Client: The target is 50S ribosomal protein L7/L12 from Streptomyces.

Target sequence: MTVEYLIAICDDIPHDVLLIAPGPDPLAVAQAVRRLSGLSLWRSKLLVDQAPVVILECIPEDAATLAATALREAGAKAEVRQQPQ

Starting nanobody: QVQLVESGGGLVQPGRSLRLSCAASGYDVDVRSMAWYRQAPGKQRELVASISNLGYTRYADSVKGRFTISRDNGKNTVYLQMNSLKPEDTAVYYCNVGRNEYWGQGTQVTVSS

In silico complex, binder last:
Amino acid sequence: MTVEYLIAICDDIPHDVLLIAPGPDPLAVAQAVRRLSGLSLWRSKLLVDQAPVVILECIPEDAATLAATALREAGAKAEVRQQPQ
Amino acid sequence: QVQLVESGGGLVQPGRSLRLSCAASGYDVDVRSMAWYRQAPGKQRELVASISNLGYTRYADSVKGRFTISRDNGKNTVYLQMNSLKPEDTAVYYCNVGRNEYWGQGTQVTVSS
Repeated sequence: MTVEYLIAICDDIPHDVLLIAPGPDPLAVAQAVRRLSGLSLWRSKLLVDQAPVVILECIPEDAATLAATALREAGAKAEVRQQPQ
Repeated sequence: QVQLVESGGGLVQPGRSLRLSCAASGYDVDVRSMAWYRQAPGKQRELVASISNLGYTRYADSVKGRFTISRDNGKNTVYLQMNSLKPEDTAVYYCNVGRNEYWGQGTQVTVSS
């Protein structure tokens, strides 16, 4: 598997995306995590099973908001949290 | 279990470049951010640069345009390319994985005539 880095410069305070609970369909949530993180489906499922868990670290607020929305659309409870400085 | 091995520090003249490396072993850093911090004598440790697993970067204002953080997930390694070095960049540079989990032992960078 080839992972390409997105080159992005962020001047905003970085944010984390927290998966609070997977909801009724943890596999759908794992597929969302795979798309958001680039992890394999198996790694994504293991991560989801650890909820509450941080699934994305140190990303811009806009990206974190989109990620949380995708998780909620899959049925999860998710939050965006500002990193302390 | 996680080990961070830093390299690339040294003594250089102002205006020159150094490249720091930090290789992580004992754990896959796949969702973690990686970062470089520095601490000069008499000062608090400060963030220099960070990079998410997806490549989002953040830089201290004092190094923007001169330093570049990058990572190679295939080698579990984070790099700091430091160009146009100034005496004010003199510090011990620390590698960090996750905000509070793992730190390297530090590598000295000294910029002096």

Consultant: Every structure and every change in binding discussed here is a prediction, not a measurement.

Client: The first step is S33A/N53R, in the binder's CDR1 and CDR2. What happens?

Consultant: Predicted affinity increases greatly, making this the best design so far. A33 loses serine's side-chain hydrogen bond to target E57 but keeps the backbone one, and fits against target E57 and C58. Where N53 only grazes the target, the longer R53 hydrogen-bonds to the backbone of target S37 and lies against L39. Either substitution, or both, could account for the gain.

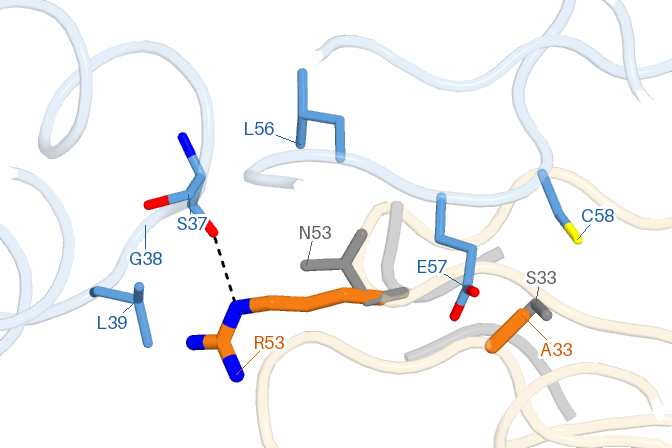
S33A/N53R beside target S37, L39, E57 and C58, with old side chains in gray, new ones in orange and target residues in blue. The close-ups each come from a single predicted structure, whose polar contacts are dashed; the text goes by what most predictions agree on, which may be fewer bonds.

Client: What does R32H do in CDR1?

Consultant: It is predicted to be neutral, so R32 stays. Arginine forms a salt bridge with target E57, while histidine rests against the same glutamate and hydrogen-bonds to it. That polar contact seems an adequate replacement for the charge pair.

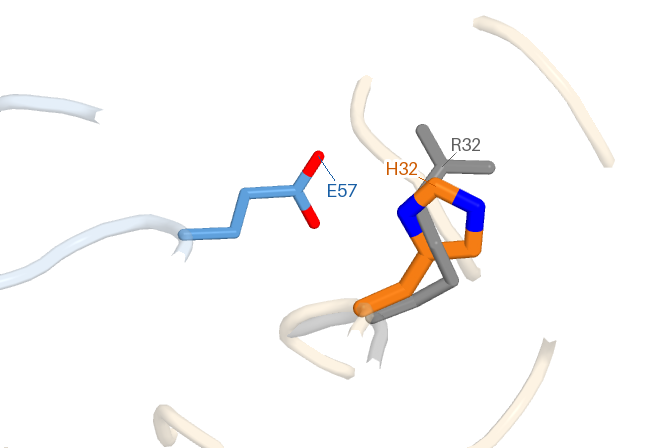
R32H next to target E57.

Client: And R58T, in CDR2?

Consultant: That is expected to reduce affinity, and it is not kept. R58 reaches the backbone of target D12 with a hydrogen bond and leans on P14. Threonine, probably too short for this, loses the bond and only brushes the proline.

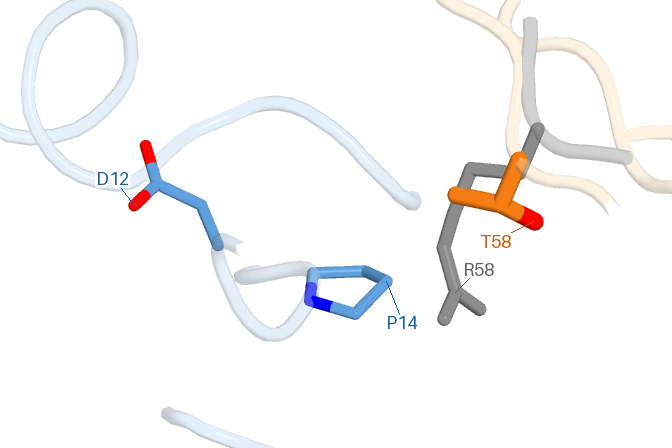
R58T with target D12 and P14.

Client: How does L54Q fare in the same loop?

Consultant: Predicted affinity is about unchanged, and L54 remains. Leucine sits against target S37 and L56, whereas glutamine hydrogen-bonds to the S37 backbone. Binder V31 also gains contact with target I55, so the gains and losses may cancel.

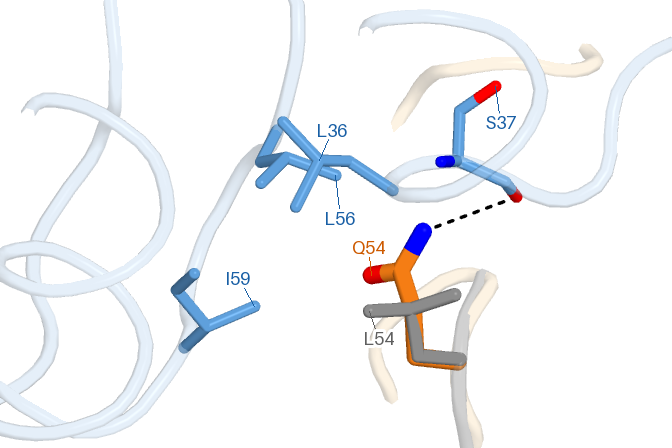
L54Q among target L36, S37, L56 and I59.

Client: What about R99S, in CDR3?

Consultant: It is expected to enhance affinity and joins the best design so far. R99 contacts target C58 and Q83, with hydrogen bonds to Q83 and the P84 backbone. Serine keeps a bond to Q83 and adds one to target E57. A small polar group may fit better here, without the cost of immobilizing a long, flexible side chain.

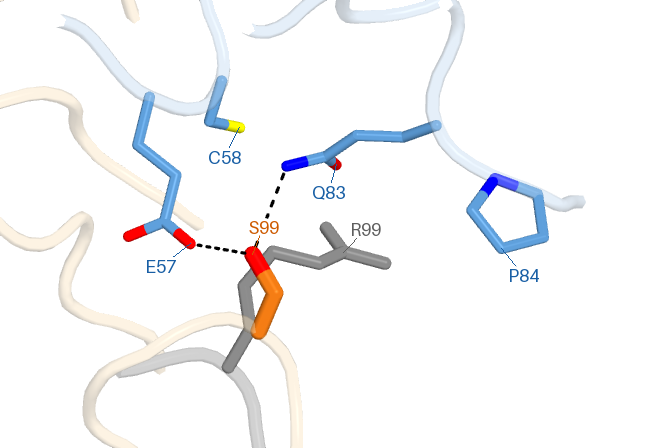
R99S near target E57, C58, Q83 and P84.

Client: With S99 in place, what comes of R53Y in CDR2?

Consultant: Predicted affinity decreases sharply, so R53 stays. Tyrosine still touches target S37, but the hydrogen bond to its backbone and the contact with target L39 are gone. A rigid ring probably cannot follow the path of arginine's flexible chain.

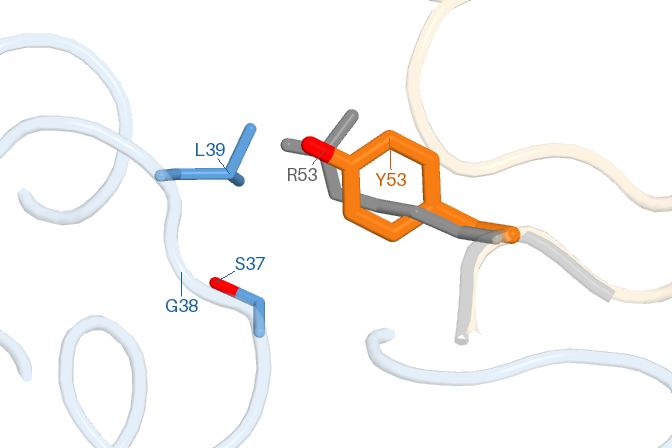
R53Y beside target S37, G38 and L39.

Client: Suppose the step is D30N/R53L, spanning CDR1 and CDR2?

Consultant: The pair is predicted to be very harmful and is dropped. D30 touches target L39 and forms a salt bridge with R43, to which the uncharged N30 offers only a hydrogen bond. L53 rests on target S37, but its side chain cannot hydrogen-bond to that backbone. Binder S99 also loses its bond to target E57, so several losses may contribute.

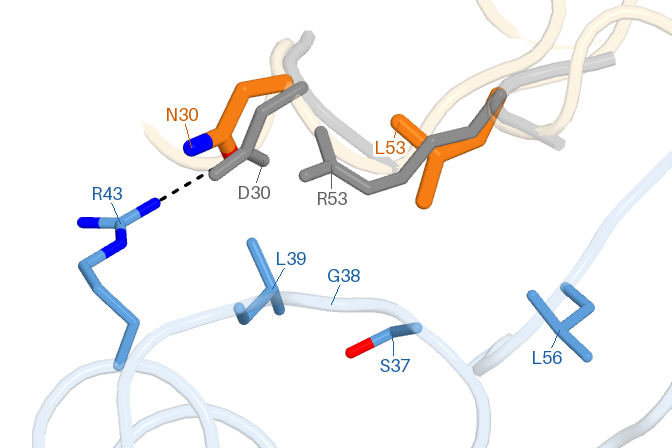
D30N/R53L with target S37, L39, R43 and L56.

Client: What is the effect of R53G/R58K, both in CDR2?

Consultant: It is expected to hurt badly, and both arginines stay. The variant has no reliable bound arrangement, so its contacts are unknown. Glycine removes the side chain that reaches target S37 and L39, a plausible cost, but lysine's effect near target P14 cannot be separated from it.

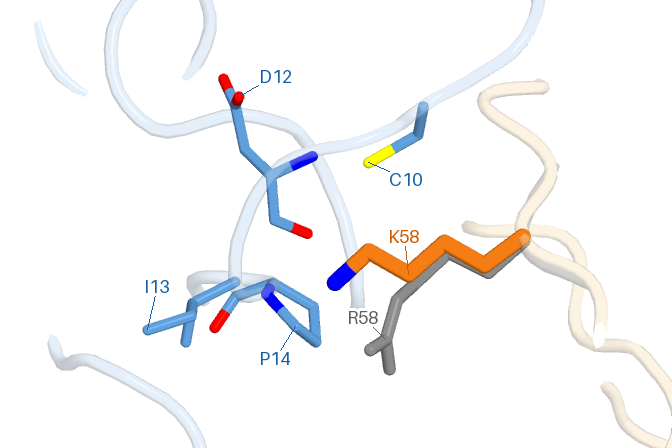
R58K near target D12 and P14, with the variant laid onto the earlier design's pose.

Client: And T57G/S99Y, in CDR2 and CDR3?

Consultant: This is predicted to be strongly deleterious and is set aside. T57 has no consistent target contact, whereas G57 makes backbone hydrogen bonds with target A8 and C10. Y99 trades serine's bond to target E57 for one to D16, keeps one to Q83 and lies against all three. Binder Y56 also gains contact with target A8. These richer contacts do not explain the result.

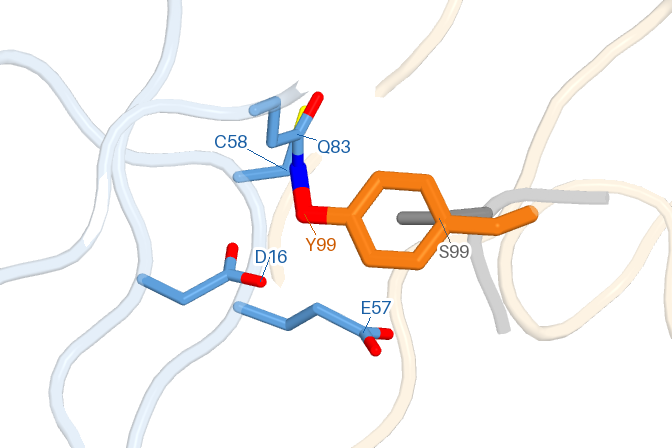
S99Y among target D16, E57, C58 and Q83.

Client: How about A33F, in CDR1?

Consultant: Predicted affinity decreases greatly, so A33 is retained. Phenylalanine keeps the backbone hydrogen bond to target E57 and the contacts with E57 and C58. Elsewhere, however, binder Y27 loses contact with target Q50, and binder S99 loses its bonds to target E57 and Q83. The bulky ring may push the surrounding interface out of place.

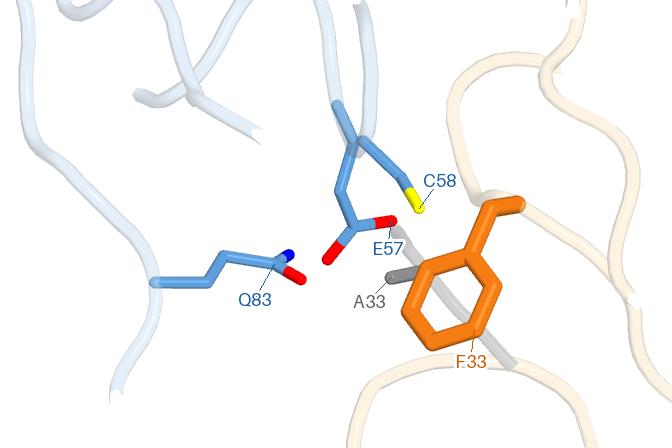
A33F with target E57, C58 and Q83.

Client: What follows from D28E/S52D, in CDR1 and CDR2?

Consultant: The pair is expected to reduce affinity severely and is not adopted. D28 only skims target R43, and S52 lightly touches target E57, C58 and I59. The variant cannot be placed with confidence. An aspartate near target E57 might be repelled, but this step does not isolate it.

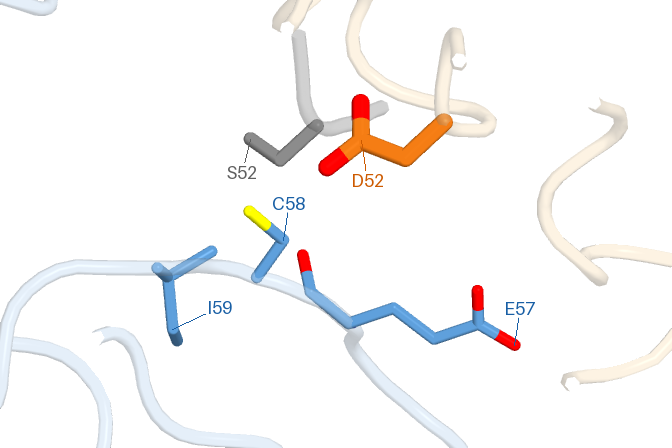
S52D beside target E57, C58 and I59.

Client: What about S52L/T57V, within CDR2?

Consultant: It is predicted to be very harmful, leaving the best design so far unchanged. No dependable complex emerges, and the sparse contacts of the original residues offer little explanation. Leucine may crowd the target around E57 to I59, or losing the hydroxyl groups may alter the loop.

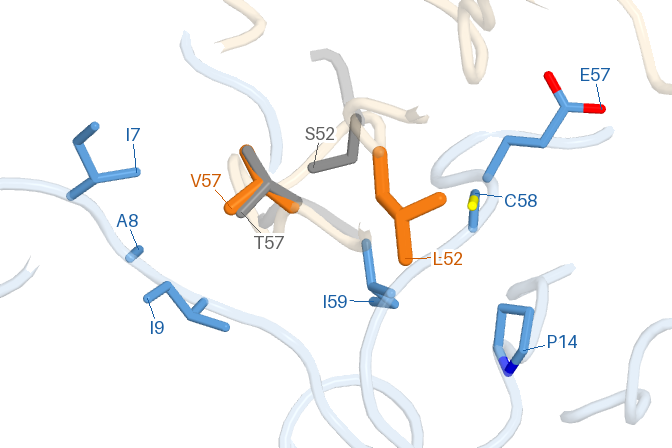
S52L/T57V near target A8, I9, C58 and I59, with the variant superimposed on the earlier design's pose.

Client: And Y56K/T57R, in that same loop?

Consultant: Predicted affinity decreases steeply, and neither substitution is kept. Y56 lies against target I59, P60 and A63, a nonpolar patch suited to an aromatic ring. Adjacent positive charges are probably a poor replacement, though the variant's position on the target is too uncertain to tell.

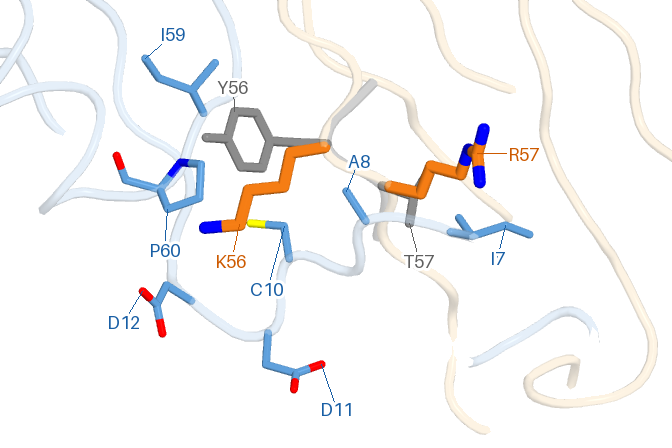
Y56K/T57R near target C10, D12, I59 and P60, with the variant laid onto the earlier design's pose.

Client: How does S50T/R53I, also in CDR2, turn out?

Consultant: It is expected to hurt greatly and is discarded. Serine and threonine at binder position 50 both just brush target C58. I53 only grazes target S37 and L56, losing arginine's backbone hydrogen bond and L39 contact. That is the likelier cause, in line with R53Y, although S50T may contribute.

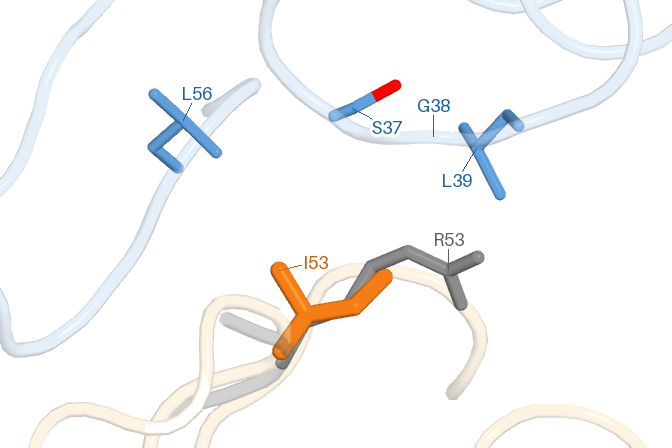
R53I with target S37, G38, L39 and L56.

Client: What does R32N/S50G do, across CDR1 and CDR2?

Consultant: It is predicted to be highly deleterious, so R32 and S50 remain. There is no trustworthy structure from which to read new contacts. Asparagine gives up the salt bridge to target E57, but so does histidine, without apparent cost. Perhaps asparagine cannot make histidine's replacement contact, or glycine loosens the binder near target C58.

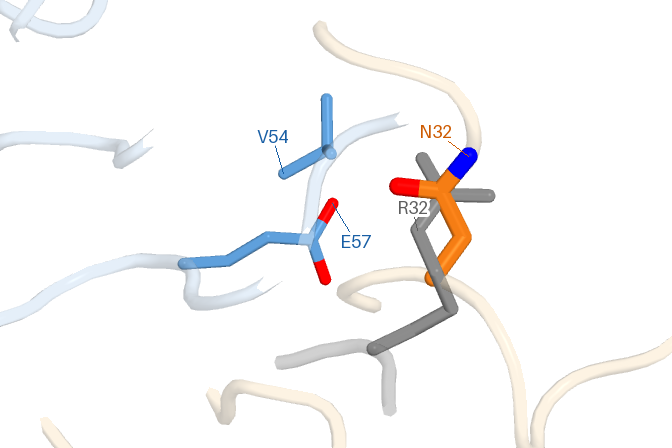
R32N beside target V54 and E57.

Client: What happens with Y56M/R58I, in CDR2?

Consultant: Predicted affinity decreases sharply, and the pair is left behind. The variant has no convincing placement on the target, so only the old contacts offer clues. Methionine lacks the flat ring that Y56 lays against target I59, P60 and A63, and isoleucine may fall short of target P14, much as threonine does. Either loss could matter.

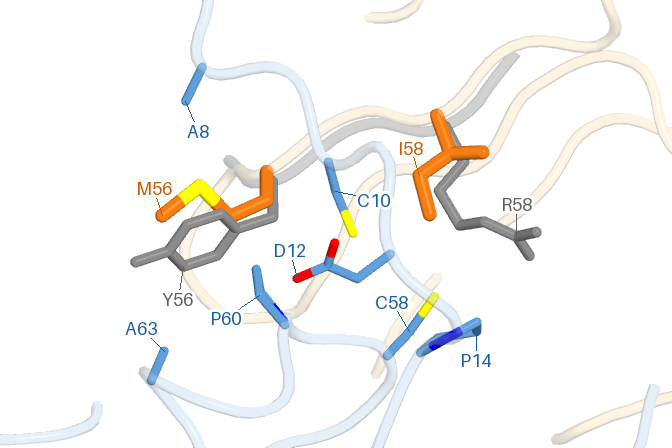
Y56M/R58I near target D12, P14, P60 and A63, with the variant superimposed on the earlier design's pose.

Client: And D28G/V31I, both in CDR1?

Consultant: The pair is predicted to be beneficial and is carried forward. G28, like the aspartate, only skims target R43. I31 keeps valine's contact with target L39 and also reaches L47. Fuller hydrophobic contact is a reasonable explanation, but neither substitution appears alone.

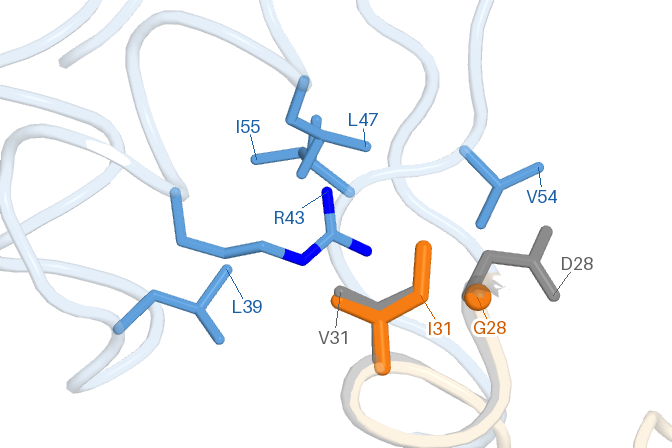
D28G/V31I among target L39, R43, L47, V54 and I55.

Client: Which design is best overall?

Consultant: It is the one carrying D28G/V31I/S33A/N53R/R99S. Its predicted affinity is far above that of the starting nanobody, and its interface is modelled with confidence.

Final nanobody: QVQLVESGGGLVQPGRSLRLSCAASGYGVDIRAMAWYRQAPGKQRELVASISRLGYTRYADSVKGRFTISRDNGKNTVYLQMNSLKPEDTAVYYCNVGSNEYWGQGTQVTVSS

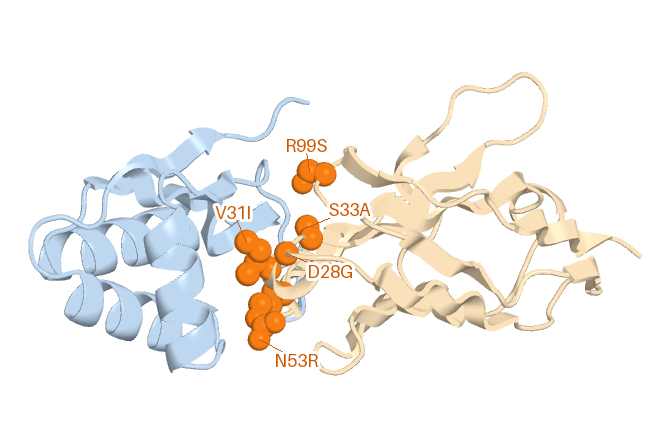
The whole final complex, with the target in pale blue, the binder in pale orange and the side chains that differ from the start as orange spheres.

Client: What does this target want from a binder?

Consultant: The predictions favor an interface carried mainly by CDR1 and CDR2. The clearest preference is for arginine at binder position 53, which bonds to the backbone of target S37 while lying against L39. The rest of CDR2 pairs an aromatic Y56 with target I59, P60 and A63, and a long R58 with target P14. Binder position 54 accepts leucine or glutamine.

In CDR1, the favored design sets Y27 against target Q50, an acidic D30 against target R43, and a hydrophobic I31 against target L39 and L47. Around target E57, the predictions favor arginine or histidine at binder position 32, a small residue at 33 and a small polar one at 99 in CDR3.

They argue against a bulky ring at binder position 33, replacing R53 or shortening R58. Larger residues at binder position 52, tyrosine at 99 and changes at 50, 56 or 57 also look risky, though each appears only alongside another substitution.